Our target was a BlaI/MecI/CopY family transcriptional regulator from Pseudobutyrivibrio, or possibly one domain of it. The site was a mostly helical surface, mixing hydrophobic and charged side chains.

Here is the target's sequence: MKKRRELKTREEALMNFLWKKAEPMTPNEMASELSEEGWSNVTVYKIVQALSEEGYLEIDSFEKAAKTYARRLVPSITKEEYYAGLLINKGFGSDAIAELTASFIGANKLKEKDKNQKVISKLEEVINQLKGEK

We started from this 93-residue minibinder: SELEKAIKDLRKAEKDAEDNGLSDDSIDKLIAAMRKAFKAAGISEDVTNEFLSIFKNYLKEYKEVMKNSGNKKEIEKVFIKFLEKLIKMFKED

This is the structural model for those sequences.
């Protein structure tokens, strides 16, 4: 399975637009609708290119245009798939839920205050990291 | 051991959720695996239910965010809230 880098702010906004639209669109159609929300056409084309290169968009079909064909694009993953992956990976890494469960079991079963404090400190560190994300 | 096996099964369920998303089936697998791990570790039903209640509420809030708007910052707020509830649970024990 191909891993994709995390979406940047404008990339996320365009992906959410496409997920909500729920139909294939050409870059020109995207630019037309997003111009009403203040997006420049240049910005839309740059973001579409970046998303395509990162594997977030795939070609659904081609629309006939003047002398060429325009690509109709769709998201290559669902909104649910993107945010589920983000959630699971960002806090603790790939084993976050298993590590949290094992840490809770260790702290609870042994009732050791030092182990409880280590788990608490780790959770607070993750919270601080998420609040400080750029 | 039974606990090591249960944690290994939980890692598998977590990997499956990463690869396929948080479907109802993925969530059921995660909850079942976590419950098996707590049982194997000898954790009481009361403590197990408290932990899983916090986790299930987190997943409910996650689904609401996804239904309405679904963006990174809102998902992170829900996750932070979940972690804060767990910290409170650890401190109260």
């Amino acid at each position: 399975m191909k891993k994709r880098r995390e979406l940047k702010t404008r990339e996320e906004a365009l992906m959410n637009f496409l997920w909500k639209k729920a139909e294939p669109m050409t870059p020109n159609e995207m630019a037309s609708e997003l111009s009403e929300e203040g997006w420049s056409n240049v910005t839309v084309y740059k973001i579409v290119q970046a998303l395509s290169e990162e594997g977030y968009l795939e070609i659904d079909s081609f629309e006939k245009a003047a002398k060429t064909y325009a690509r109709r694009l769709v998201p290559s993953i669902t909104k649910e798939e993107y945010y589920a992956g983000l959630l699971i990976n960002k806090g603790f890494g790939s084993d976050a839920i298993a590590e949290l469960t094992a840490s809770f079991i260790g702290a609870n079963k042994l009732k050791e205050k030092d182990k409880n404090q280590k788990v608490i400190s780790k959770l607070e560190e993750v919270i601080n990291q998420l609040k400080g994300e750029k | 051991s039974e606990l090591e096996k249960a944690i290994k099964d939980l890692r598998k369920a977590e990997k499956d959720a990463e690869d396929n998303g948080l479907s109802d089936d993925s969530i059921d697998k995660l909850i079942a695996a976590m419950r098996k791990a707590f049982k194997a570790a000898g954790i009481s039903e009361d403590v197990t239910n408290e932990f899983l209640s916090i986790f299930k509420n987190y997943l409910k809030e996650y689904k609401e965010v996804m239904k309405n708007s679904g963006n990174k910052k809102e998902i992170e707020k829900v996750f932070i809230k979940f972690l804060e509830k767990l910290i409170k649970m650890f401190k109260e024990d």

Every complex here was a computer model, and every binding outcome a prediction from it, not a measurement. Each design was made from the best one so far, the baseline, and compared with it.

The first design swapped R to K at position 11, in the binder's first helix, and S to T at position 69, in a loop. The starting binder had no reliable placement on the target, so neither old residue had known partners. The predicted effect on binding was about nil, and the baseline stayed. K11 lay against the target's D95 and A98, while T69 grazed its K79. Both swaps were conservative, which may explain the small difference.

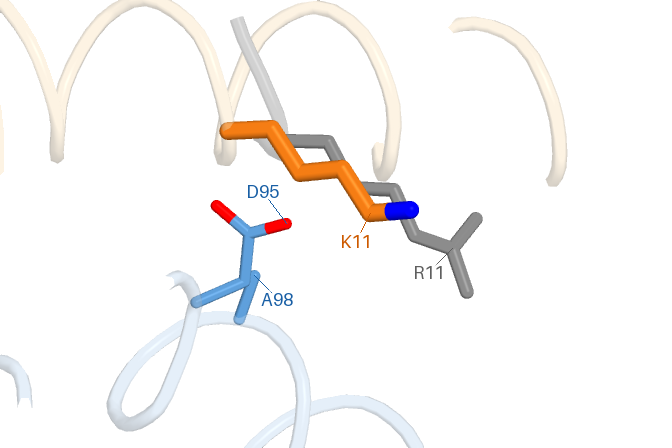
R to K at position 11 beside the target's D95 and A98, with the old side chain gray, the new one orange and target residues blue. In every panel, a dashed line is a polar contact in that particular model; the text follows the consensus of the predictions, so the two can differ.

Next came I to M at position 43, a loop residue also without known partners. Predicted binding improved, and this became the baseline. M43 rested against the target's N108. Methionine is longer and more flexible than isoleucine, and perhaps reached that surface more easily.

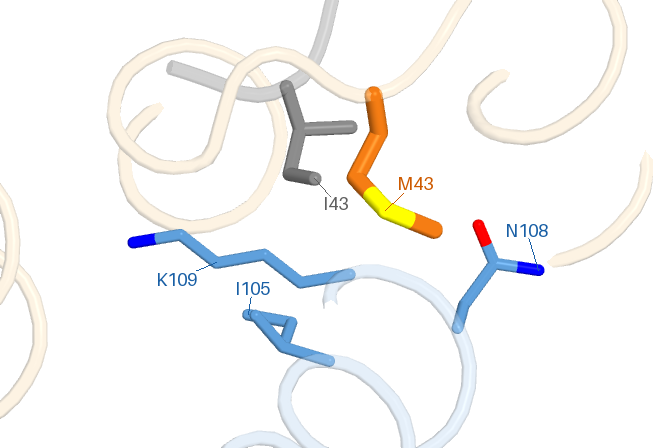
I to M at position 43, with the target's I105, N108 and K109.

We then had E to W at position 84, in helix 4, where the glutamate formed a salt bridge with the target's K131. With tryptophan introduced, the complex was predicted to be far weaker, and the swap was dropped. The binder no longer had a reliable placement. Trading a complementary charge for a bulky ring probably unsettled this edge of the interface.

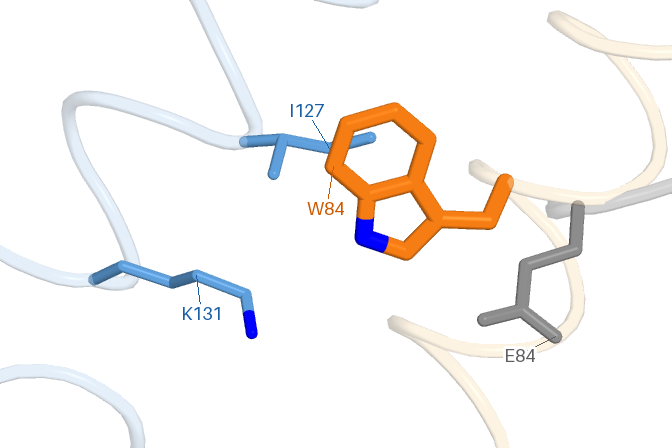
E to W at position 84, with the target's I127 and K131.

The following design paired R to K at position 11 with D to Q at position 93, the binder's C-terminus. R11 lay against the target's D95 and A98 and formed salt bridges with its D95 and E99, while D93 grazed its N108. The computed effect was favorable, and both swaps were kept. The binder shifted: K11 only brushed D95 and A98, Q93 hydrogen-bonded to N108, and the binder's E14 and E18 met the target's I88. Amide pairing with N108 may have helped, but neither swap was tested alone.

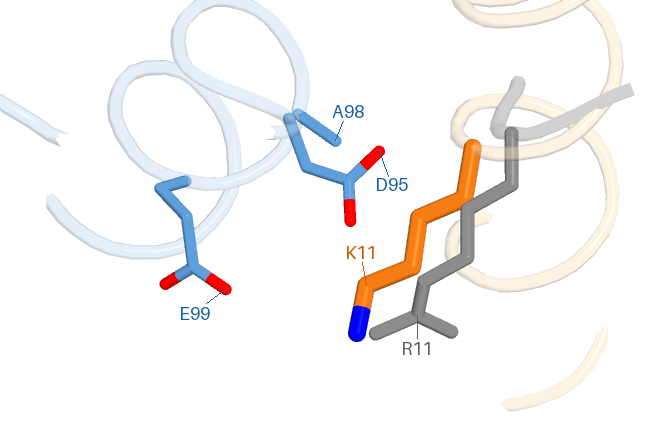
R to K at position 11, with the target's D95, A98 and E99 and the old binder laid onto the new pose.

Then came F to S at position 82, in helix 4, where the ring lay against the target's L100. Predicted binding worsened, so phenylalanine stayed. S82 made no lasting contact with the target. A small polar side chain presumably left a gap where the leucine had been covered.

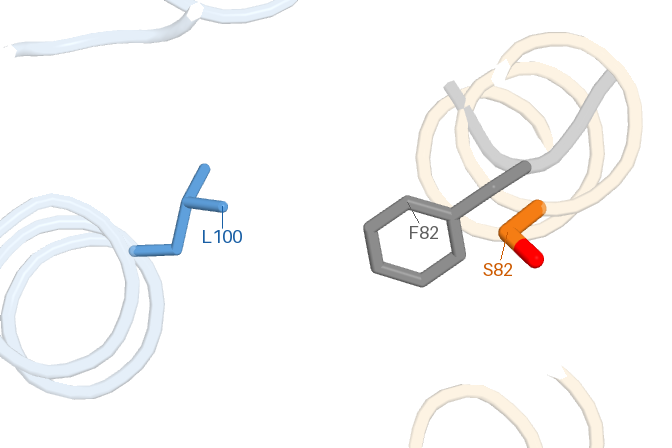
F to S at position 82, with the target's L100.

Nearby, I to P at position 80 replaced a residue nestled against the target's I127, L130 and K131. With proline in place, the modelled complex was much weaker, and the baseline stood. No dependable placement remained. Proline lacks the backbone hydrogen a helix needs, so it probably distorted helix 4 besides removing hydrophobic contact.

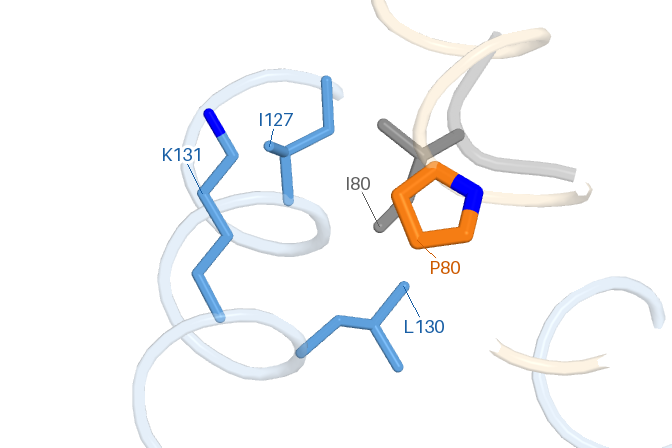
I to P at position 80, with the target's I127, L130 and K131.

In helix 2, the swap was M to V at position 34, where methionine pressed on the target's I97. The predicted effect was unfavorable, and we kept methionine. V34 only skimmed the target's I97 and T101. Valine is hydrophobic too, but it was probably too short.

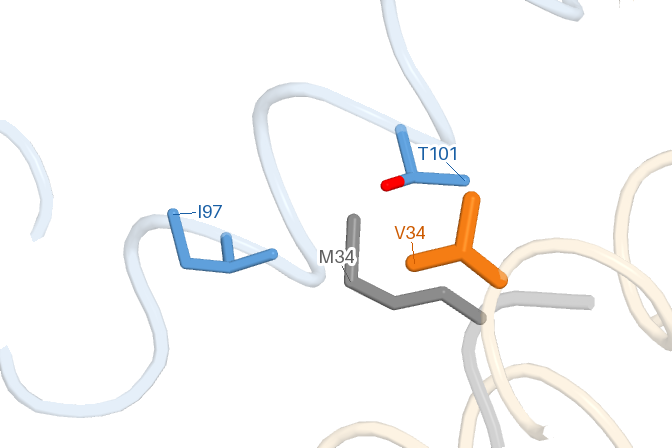
M to V at position 34, with the target's I97 and T101.

The next design was S to D at position 69, where serine made a backbone hydrogen bond with the target's K79. Binding was expected to improve, giving us a new baseline. D69 settled against the target's N16 and formed a salt bridge with its K20, while the binder's M66 and N68 took up backbone hydrogen bonds with K79. The likely gain was a negative charge facing lysine, something neither serine nor threonine offered.

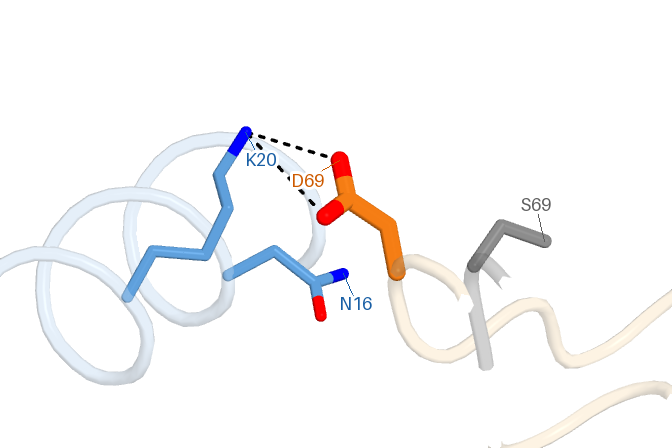
S to D at position 69, with the target's N16 and K20.

Another design combined G to Q at position 21, in a loop, with F to S at position 55, in helix 3. G21 brushed the target's E80, E81 and A84, and F55 lay against its I97. With both introduced, the predicted complex was far weaker, and neither was kept. Q21 just reached E80, and S55 hardly met I97. Lost hydrophobic cover or lost glycine flexibility could each have been responsible.

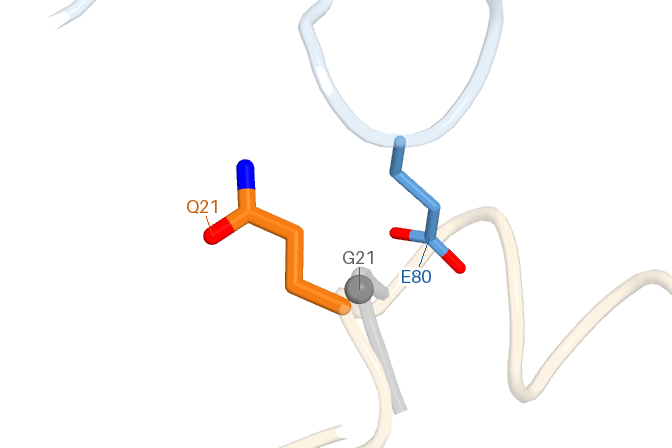
G to Q at position 21, with the target's E80 and the old binder laid onto the new pose.

Four swaps then came together: K to E at position 15, I to M at 87, F to A at 90 and K to Q at 91. K15 grazed the target's M1. In helix 4, I87 met the target's L123 and E124, F90 its F104, N116, V119, I120 and L123, and K91 its I120. The computed effect was unfavorable, and the baseline stayed. M87 spread onto I120 and I127 and Q91 still met I120, but A90 retained only F104 and I120, and E15 sat near the target's negative D95. The missing ring and the charge repulsion were both plausible causes.

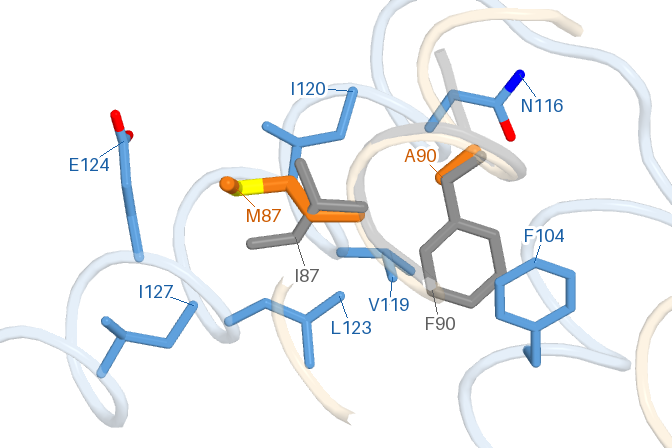
F to A at position 90 and I to M at position 87, with the target's F104, N116, V119, I120, L123, E124 and I127.

Next was Y to F at position 62, in helix 3. The tyrosine lay against the target's Y83 and L87 and hydrogen-bonded to the backbone of its A84. Predicted binding worsened sharply, and the swap was set aside. F62 touched all three residues but lacked the hydrogen bond, and the binder's loop at 68 to 70 lost contacts with the target's K79 and N16. In this baseline, the hydroxyl may have steadied that region.

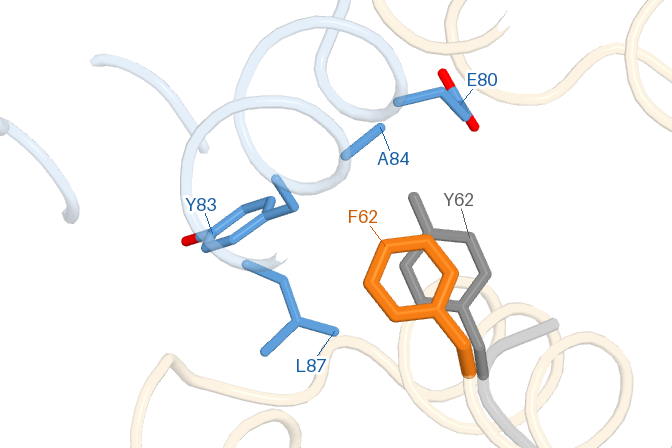
Y to F at position 62, with the target's E80, Y83, A84 and L87.

The following design combined V to D at position 47, Y to F at 62, F to L at 79 and M to L at 89. V47 and M89 touched the target's F104, F79 met its F92 and L130, and Y62 sat as before. With these introduced, the modelled complex was tighter, and all four entered the baseline. D47 hydrogen-bonded to the target's N108, L79 met its K90 and L130, L89 stayed on F104, and F62 again covered Y83, A84 and L87. So a swap that was costly alone was tolerated in company. The new polar link may have compensated, though no swap could be credited individually.

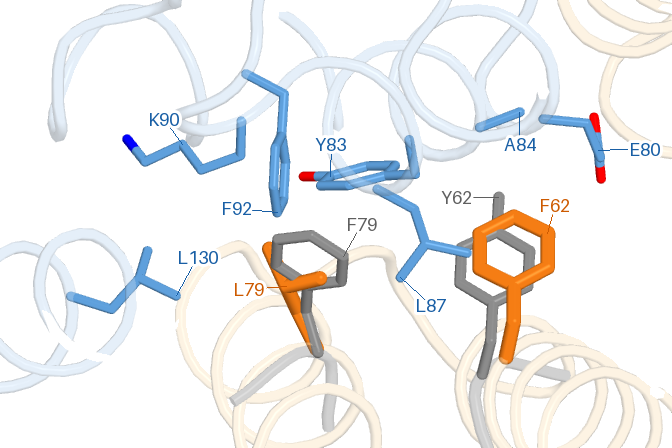
Y to F at position 62 and F to L at position 79, with the target's Y83, A84, L87, K90, F92 and L130.

Then we had K to Q at position 15, D to N at 47, F to H at 55 and I to V at 75. K15 had no regular partner, D47 bonded to the target's N108, F55 met its I97, and I75, in helix 4, met its Y83, L86 and L87. The predicted effect was unfavorable, so the baseline held. Q15 stayed unengaged, N47 left N108 for the target's F104, H55 remained on I97, and V75 kept only Y83. The lost hydrogen bond, the shorter valine or the more polar ring might each have contributed.

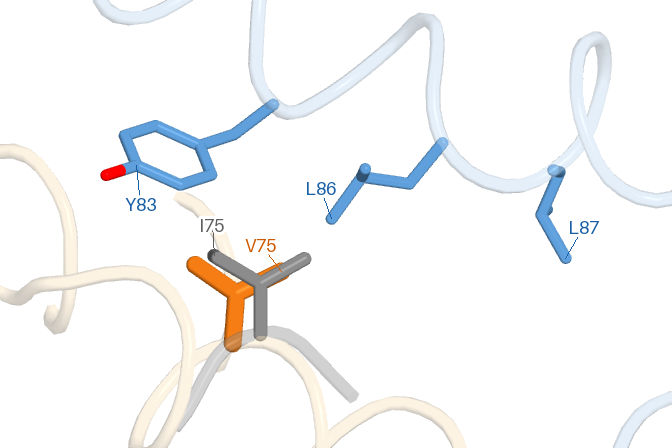
I to V at position 75, with the target's Y83, L86 and L87.

Another design swapped E to D at position 14, K to A at 15, E to D at 18 and Y to R at 58. E14 lay against the target's D95 and I97 and hydrogen-bonded to its backbone from A96 to A98, while K15 was free. E18 touched the target's G85 and I88 and bonded to its N89, and Y58 lay on its L87 and bonded to that backbone. Computed binding became far worse, and nothing was carried forward. D14 preserved the backbone bonds and A15 stayed free, but D18 merely brushed the target's S94, and R58 lost steady contact. Losing hold around L87 and I88 seemed the likeliest explanation.

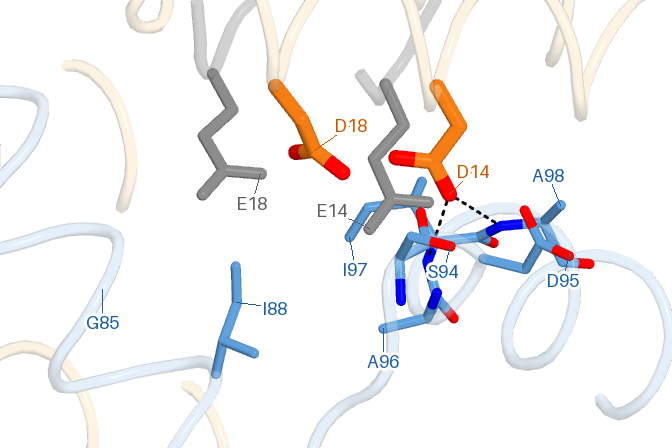
E to D at positions 14 and 18, with the target's G85, I88, S94, D95, A96, I97 and A98.

Next came E to F at position 18 alone, replacing that same glutamate beside the target's G85, I88 and N89. With phenylalanine introduced, the predicted complex was tighter, and it became the baseline. F18 gave up the hydrogen bond and lay across the target's A84, L87 and I88. Covering that hydrophobic patch apparently outweighed the polar link.

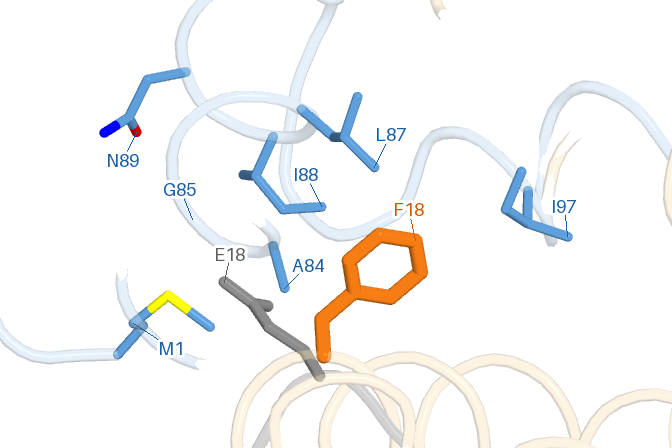
E to F at position 18, with the target's A84, G85, L87, I88 and N89.

We then had L to Y at position 10, F to Q at 18, Y to M at 58 and N to Y at 71. L10 met the target's A98 and T101, F18 its hydrophobic patch, and Y58 its L87, while N71, in a loop, grazed its E12 and Y83. The modelled effect was unfavorable, and the baseline stayed. Y10 moved to the target's S94 and I97 and bonded to its F92 backbone, M58 met its L87 and F92, and Y71 reached its N16. Q18 regained the bond to N89 but left A84 and L87. That fitted a preference for a ring at 18, although the other swaps could have shared the cost.

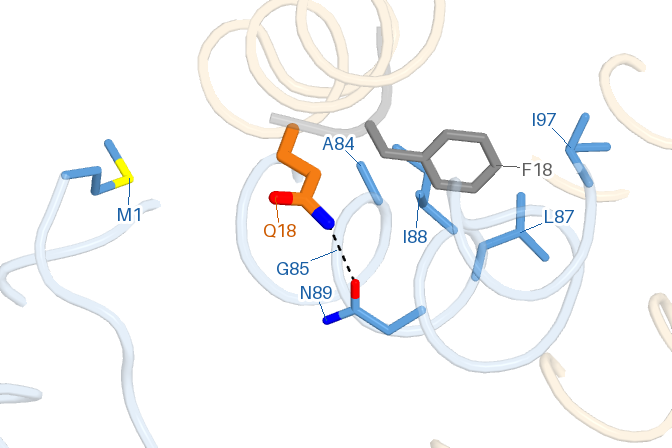
F to Q at position 18, with the target's A84, G85, L87, I88 and N89.

The best design overall was therefore the one that introduced F18, which also carried K11, M43, D47, F62, D69, L79, L89 and Q93. It was predicted to bind far better than the start, with a confidently modelled interface.

Here is its sequence: SELEKAIKDLKKAEKDAFDNGLSDDSIDKLIAAMRKAFKAAGMSEDDTNEFLSIFKNYLKEFKEVMKNDGNKKEIEKVLIKFLEKLIKLFKEQ

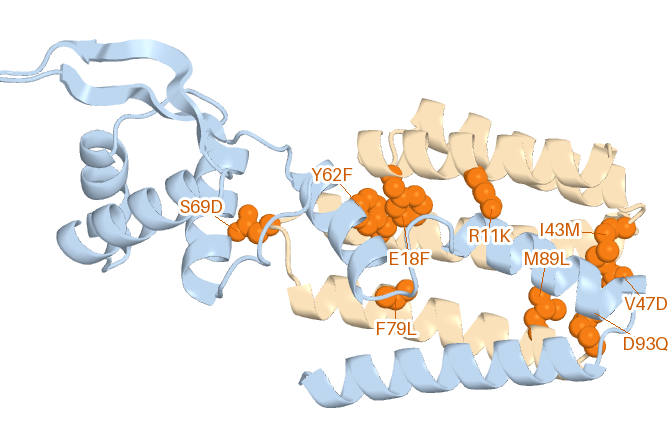
The whole final complex, with the target pale blue, the binder pale orange and side chains that differ from the start as orange spheres.

So what did this target want? The predictions favored broad hydrophobic cover. The binder's F18, Y58, F62 and I75 covered the target's patch around Y83, A84, L87 and I88. Its M34, F55 and F82 covered the target's I97 and L100, and its F38, M43, F51 and F90 gathered around the target's F104. Along helix 4, its I80, L83 and I87 met the target's helix from L123 to K131.

Around that core, the predictions favored matched polar partners: acids at binder positions 69 and 84 facing the target's K20 and K131, an acid at 14 accepting backbone hydrogen bonds, and D47 and Q93 bonding to the target's N108. They argued against shrinking the large hydrophobic residues, putting proline in helix 4 or placing tryptophan at 84. They also advised care with the hydroxyl at 62, whose removal was tolerated only alongside other swaps.